Mutational analysis of a nanobody designed against a Bacteriovoracales rhodanese

The starting design is a 118-residue nanobody (VHH) modelled against a rhodanese from Bacteriovoracales, of which the sequence below may represent a single domain.

Target: MHKVSSKEIAKDLAQGKIILIDVREKDEIQAGMIKDAHWFALSKFKANPSWKEEFKKLTKGKEILLYCRSGARSGRVKEILEKEGISAKNIGGYMHLKDQLPTTK

Starting nanobody: EVQLVESGGGLVQAGGSLRLSCAASGSNFSGHSMRWYRQAPGKQRELVASILASGVIYYVDSVKGRFTISRDNAENTLYLQMNSLKPEDTAVYYCWDSDPYGLGLEYWGQGTQVTVSS

Folding the sequences together gives this model.
Amino acid sequence: MHKVSSKEIAKDLAQGKIILIDVREKDEIQAGMIKDAHWFALSKFKANPSWKEEFKKLTKGKEILLYCRSGARSGRVKEILEKEGISAKNIGGYMHLKDQLPTTK
Amino acid sequence: EVQLVESGGGLVQAGGSLRLSCAASGSNFSGHSMRWYRQAPGKQRELVASILASGVIYYVDSVKGRFTISRDNAENTLYLQMNSLKPEDTAVYYCWDSDPYGLGLEYWGQGTQVTVSS
């Protein structure tokens, strides 16, 4: 699991260098998510083959950082992306990140 | 579904000031990351300034101390105050908005021309 500085994440987000992606499901993100993250649920990668076009648009030119509740789902998303030639980093779980980064709730 | 409309551009002498506005309609952008970009003739579009939903602000080095990004969430409006303008600031300035729930949608305004004469 890739460790990151909260100051570096904020700087890189503001510079447009990274995109932070929450791969949890709808009811989880409604209870709160990291501010400035984008929601792209794990289920989206399974249900609709057009996810590649949407995801590539969203992430074009940016380093991709993934998180979920604990890190397990974001690890699976990382594997899906690697099979498609897309590099991404798993930065773990919301439970830890919410203590370091601003949240919506 | 978000529409962004820039205004406030124009012709100004070097050393002068302009204030750009970007009015958003179609959704509330208070939880969004927003940015100003610019594109000079024959150049690639470049980031100028960002304001995150968290309140973190970034400026490209060439505009630090001269430009100020701000927003009014009640009015759904993003601003760029540009002071001490230089001819190299001449460009079309674009407002950018990213909807964190819109499944990868980024929204761009039509652009407003800023021309700085020497």

Residues are numbered sequentially along each chain, without an antibody numbering scheme. All structures and effects on binding are computed, and none has been tested by experiment.

The nanobody sits on the target mainly through CDR2 and CDR3. Its CDR2 residues Ser50, Leu52, Val56 and Tyr58, together with framework Leu47, cover a target helix bearing Ala10, Leu13, Ala14 and Gln15, while its Ala53 and Ser54 hydrogen-bond to Asp36 in a target loop. In CDR3, Ser98 and Pro100 bond to the target strand at His38 and Trp39, Tyr101 and Leu103 make side-chain contacts nearby, and Glu106 forms a salt bridge with target Lys62. Each design below is made from, and compared with, the template, meaning the best design up to that point.

(1) Y58N, in CDR2, comes out far behind in the prediction. The template's Tyr58 lies against Ala14 and Gln15 of the target helix, whereas the asparagine design cannot be placed on the target with confidence. A short amide probably cannot replace the broad surface that the aromatic ring offers the helix.

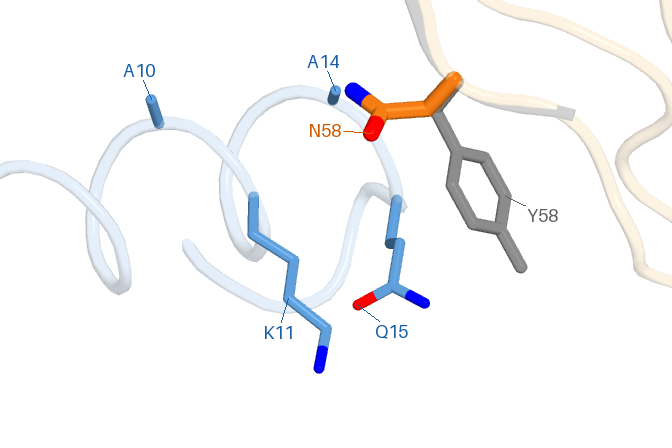
Y58N overlaid on the template's pose near target Ala10, Lys11, Ala14 and Gln15, with the old side chain gray, the new one orange and target residues blue. Dashes in these pictures mark polar contacts in a single prediction; the text follows the consensus of the predictions, so the two can differ.

(2) P100I, in CDR3, gives a much poorer predicted binder. The nanobody's Pro100 makes a backbone-to-backbone hydrogen bond with target Trp39, and with isoleucine no reliable binding mode emerges. Isoleucine has the same backbone carbonyl to offer, so the loss may lie in the proline ring, which restricts the shape of the loop.

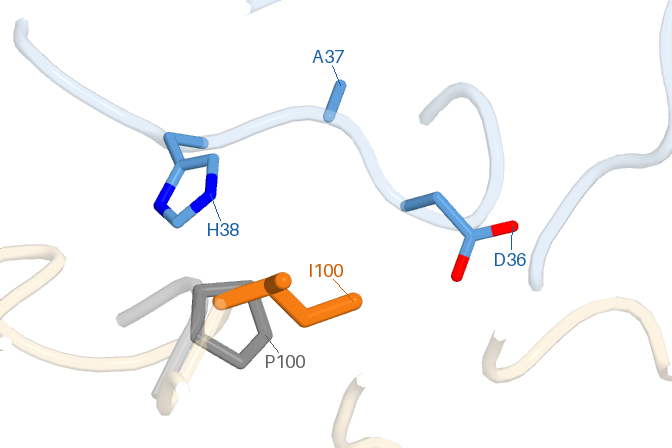
P100I beside target Asp36, Ala37 and His38.

(3) With Y101F and L103P together in CDR3, the design comes out ahead in the prediction. Phe101 keeps the tyrosine's contacts with target Ile29 and Met33, nonpolar partners that have little use for a hydroxyl. Pro103 gives up the leucine's contact with target Lys44 and only grazes target Glu54, though it may stiffen the loop. Neither mutation can be credited separately, and both pass into the new template.

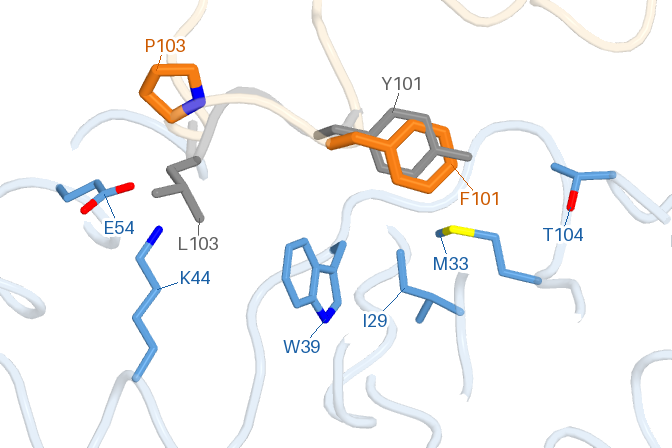
Y101F and L103P with target Ile29, Met33, Trp39, Lys44, Glu54 and Thr104.

(4) Combining S33F in CDR1 with A53S in CDR2 sets the design far behind in the prediction. In the template, Ser33 just brushes target Asp36 and Ala53 bonds to the same residue through its backbone. The double mutant has no dependable modelled position. A phenyl ring could crowd the aspartate, but this design alone cannot distinguish the two mutations.

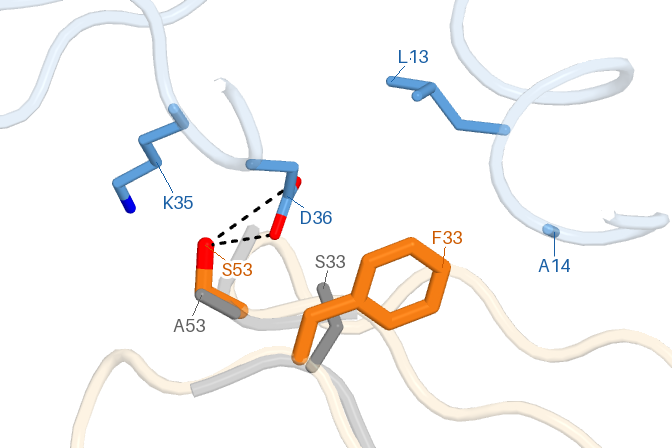
S33F and A53S near target Leu13, Ala14, Lys35 and Asp36.

(5) A much poorer predicted binder results from L52G in CDR2. The nanobody's Leu52 rests against target Leu13, Ala14 and Asp36, spanning helix and loop, and without it the complex is no longer confidently modelled. Glycine presumably leaves a gap between these surfaces and may also loosen CDR2.

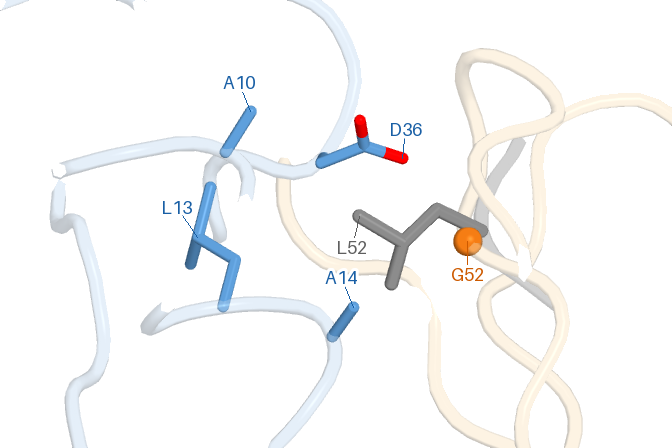
L52G overlaid on the template's pose, with target Ala10, Leu13, Ala14 and Asp36.

(6) S50T, also in CDR2, yields a better predicted binder. Like serine, threonine touches target Ala14 and hydrogen-bonds to its backbone, and the added methyl group may make the fit snugger. Elsewhere, the nanobody's Pro103 settles against target Glu54, and its Arg35 is no longer close to the like charge of target Lys62. These indirect changes may contribute as well. Thr50 joins the template.

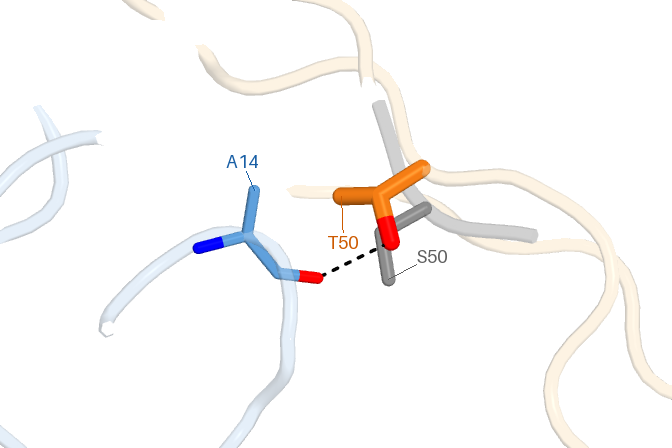
S50T beside target Ala14.

(7) P100R, in CDR3, falls far behind in the prediction. Arg100 preserves the backbone bond to target Trp39, adds a hydrogen bond to the backbone of target Lys35 and lies against target His38. However, the nanobody's Ser98 loses its bond to His38. The added contacts evidently do not compensate, and, as with isoleucine, removing proline's constraint on the loop is a plausible cause.

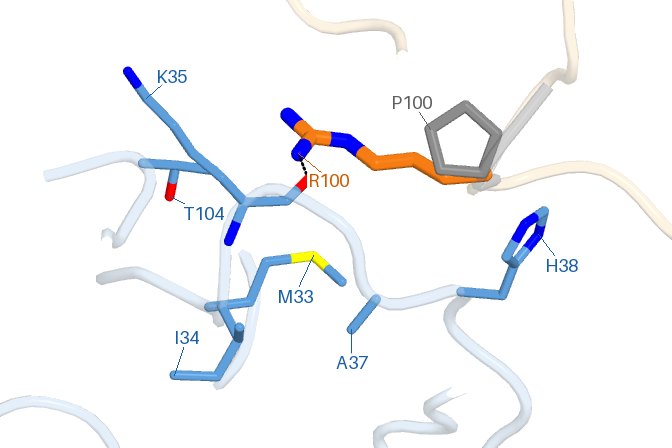
P100R among target Met33, Ile34, Lys35, Ala37, His38 and Thr104.

(8) S33N in CDR1 and S54R in CDR2 together make a much poorer predicted binder, whose placement on the target is uncertain. The template's Ser33 has only a glancing contact with target Asp36, but its Ser54 bonds to that residue through both backbone and hydroxyl and touches target Lys35 and Pro102. Arginine might be too long for this spot or be repelled by the lysine, although the asparagine could also be responsible.

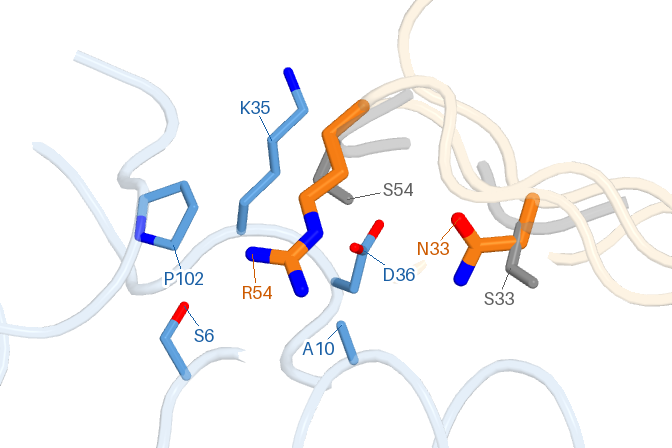
S33N and S54R with target Ser6, Ala10, Lys35, Asp36 and Pro102.

(9) The CDR2 pair T50M and L52R comes out far behind in the prediction. In the template, Thr50 bonds to the backbone of target Ala14, and Leu52 contacts target Ala10, Leu13, Ala14 and Asp36. The mutant finds no convincing orientation. Methionine lacks the hydroxyl and arginine brings a charge to a largely nonpolar patch, so either could account for the result.

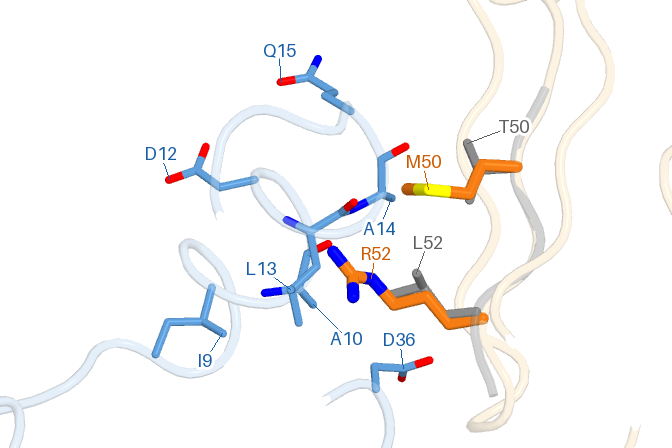
T50M and L52R overlaid on the template's pose, near target Ala10, Leu13, Ala14, Gln15 and Asp36.

(10) A53S alone leaves the design about level in the prediction. Ser53 keeps the CDR2 backbone bond to target Asp36 and adds one from its hydroxyl, which may merely replace bonds otherwise made to water. This tolerance points to S33F as the likelier problem in design 4, although the template has since gained Thr50. Ala53 is retained.

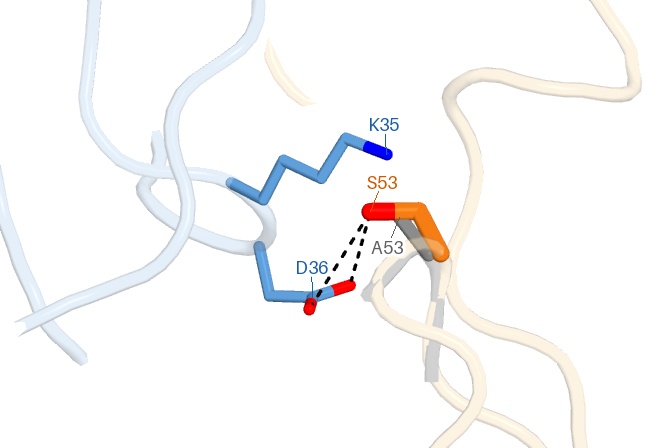
A53S beside target Lys35 and Asp36.

(11) Introducing T50Y and S54Y into CDR2 produces a much poorer predicted binder. The template uses small hydroxyl side chains here to bond to the backbone of target Ala14 and to target Asp36, respectively, and the double mutant cannot be reliably positioned. Tyrosine carries its hydroxyl much farther from the backbone, probably too far for such close contacts, though the effect of each ring is unresolved.

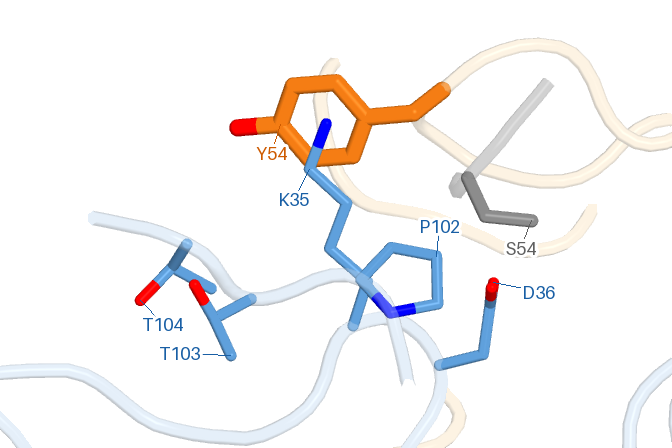
S54Y overlaid on the template's pose, with target Lys35, Asp36, Pro102, Thr103 and Thr104.

(12) With A53D in CDR2 and F101W in CDR3, the design finishes far behind in the prediction. Asp53 keeps the backbone bond and touches target Lys35, but places a negative charge beside target Asp36. The template's Phe101 contacts target Ile29, Met33 and Trp39, whereas Trp101 retains only Met33. The nanobody's Pro103 also leaves target Glu54, and its Arg35 again approaches target Lys62. Charge repulsion and a poorly fitting ring may both contribute.

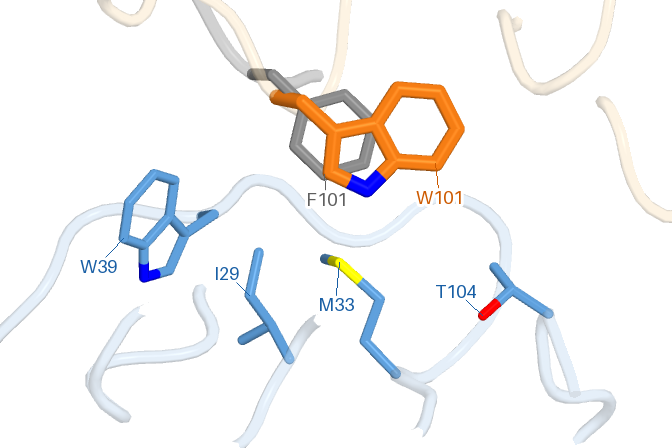
F101W with target Ile29, Met33, Trp39 and Thr104.

(13) P100N, in CDR3, is a much poorer predicted binder. The template's backbone bond to target Trp39 gives way to a complex too uncertain to interpret. Nonpolar, charged and neutral polar replacements have now all fared badly, which suggests that proline's backbone geometry is what matters.

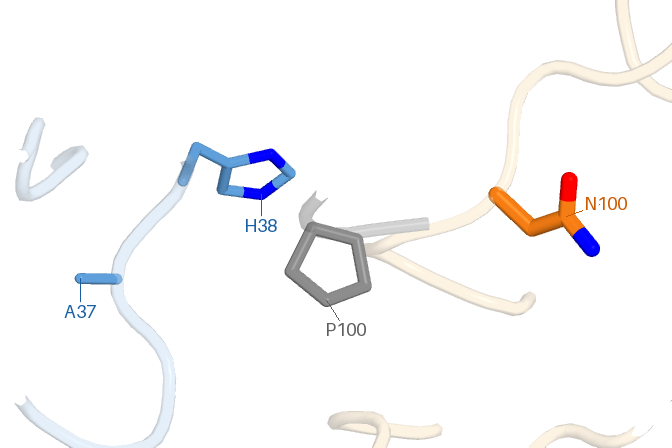
P100N overlaid on the template's pose, beside target Ala37 and His38.

(14) D99N, in CDR3, makes no appreciable difference to the prediction. Aspartate and asparagine alike only skim target His38, so the negative charge appears to contribute little at this interface. The template keeps Asp99.

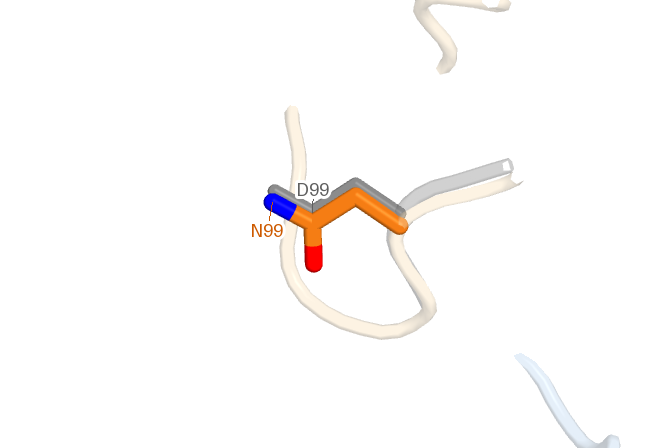
D99N, with no target residue close enough to be drawn.

(15) L52E in CDR2, combined with P100N in CDR3, comes out far behind in the prediction. No trustworthy arrangement replaces the template's Leu52 contacts with the target helix and loop or its Pro100 bond to target Trp39. Glutamate would seem ill suited beside target Leu13 and Asp36, but P100N already causes a large loss alone, so this design says little about L52E.

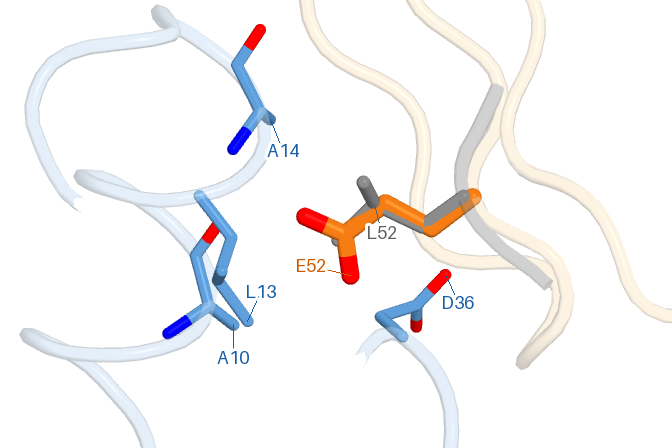
L52E overlaid on the template's pose, with target Ala10, Leu13, Ala14 and Asp36.

(16) T50P, in CDR2, also gives a much poorer predicted binder. Proline has no hydroxyl with which to reproduce the threonine's bond to the backbone of target Ala14, and the model no longer places the nanobody with confidence. The ring may additionally distort the nanobody's own backbone.

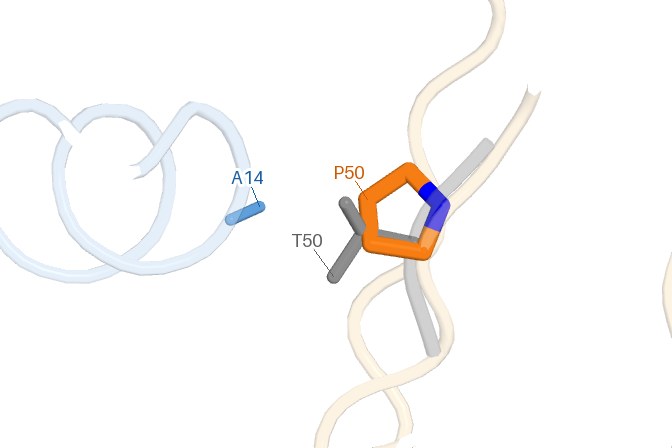
T50P beside target Ala14.

(17) G31L, in CDR1, comes out ahead in the prediction. The template's Gly31 has no consistent contact with the target, whereas leucine reaches target Thr104, near the C-terminus. In CDR3, Leu105 gains a contact with target Leu58, while Pro103 loses its contact with target Glu54. The gain plausibly comes from burying more nonpolar surface at these sites. Leu31 is carried into the template.

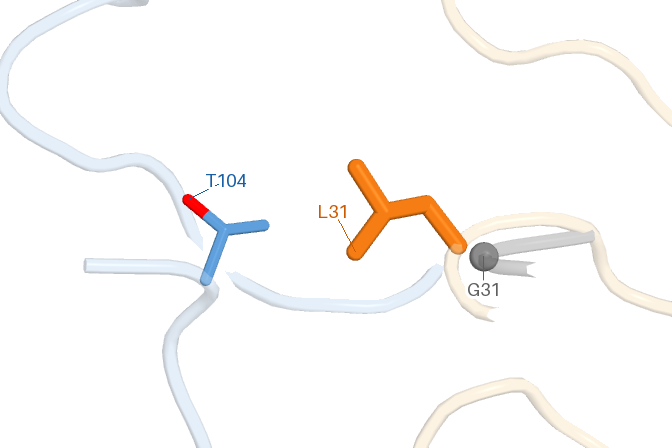
G31L beside target Thr104.

(18) L52F, in CDR2, lands far behind in the prediction. Phe52 still touches target Leu13 and Asp36 but loses target Ala14, and the nanobody shifts. Its Thr50 loses both the hydrogen bond and the packing at Ala14, and its Leu47 separates from target Gln15. Taken with the glycine result, this suggests a space that leucine fills well and that a rigid ring cannot occupy without displacing its neighbours.

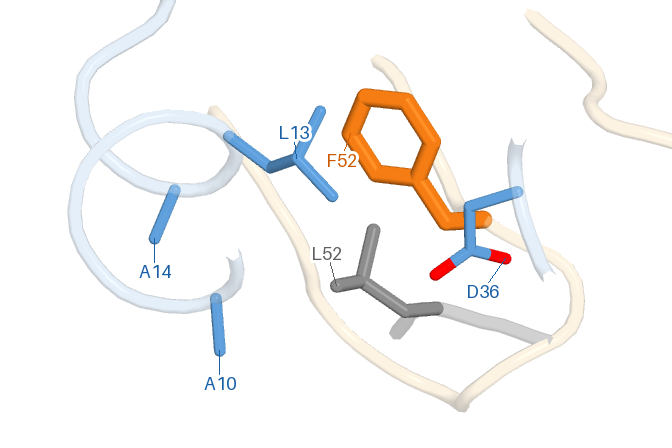
L52F with target Ala10, Leu13, Ala14 and Asp36.

The best design overall is design 17, which carries G31L, S50T, Y101F and L103P. It is a far better predicted binder than the starting nanobody, and its interface is modelled with confidence.

Final nanobody: EVQLVESGGGLVQAGGSLRLSCAASGSNFSLHSMRWYRQAPGKQRELVATILASGVIYYVDSVKGRFTISRDNAENTLYLQMNSLKPEDTAVYYCWDSDPFGPGLEYWGQGTQVTVSS

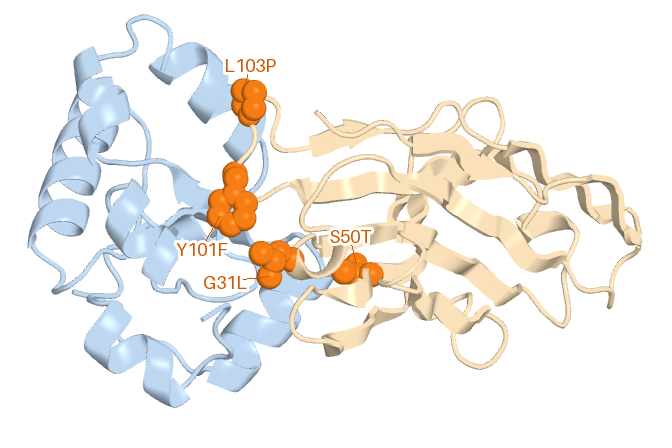
The final complex, with the target pale blue, the nanobody pale orange and the side chains that differ from the start shown as orange spheres.

Against the target helix at Leu13, Ala14 and Gln15, the predictions favor a closely fitted CDR2: a small hydroxyl side chain at position 50, threonine over serine, with leucine at 52 and tyrosine at 58. Beside target Asp36, they favor alanine or serine at nanobody position 53 and retention of Ser54. Along the target strand at His38 and Trp39, they favor keeping the nanobody's Pro100, with Ser98 bonded alongside. The preferred CDR3 also sets Phe101 against target Ile29, Met33 and Trp39, a choice tested only together with Pro103, and keeps the salt bridge from Glu106 to target Lys62. At the periphery, leucine at nanobody position 31 adds a favorable predicted contact with target Thr104.

The changes to avoid in the nanobody, on these predictions, are replacing Pro100, putting glycine or phenylalanine at 52, proline at 50, or asparagine at 58. Paired mutations argue less firmly against bulky side chains at 33, 50 and 54, a negative charge at 53 and tryptophan at 101. The modelled interface appears to reward close fit and a well-held backbone more than additional hydrogen bonds.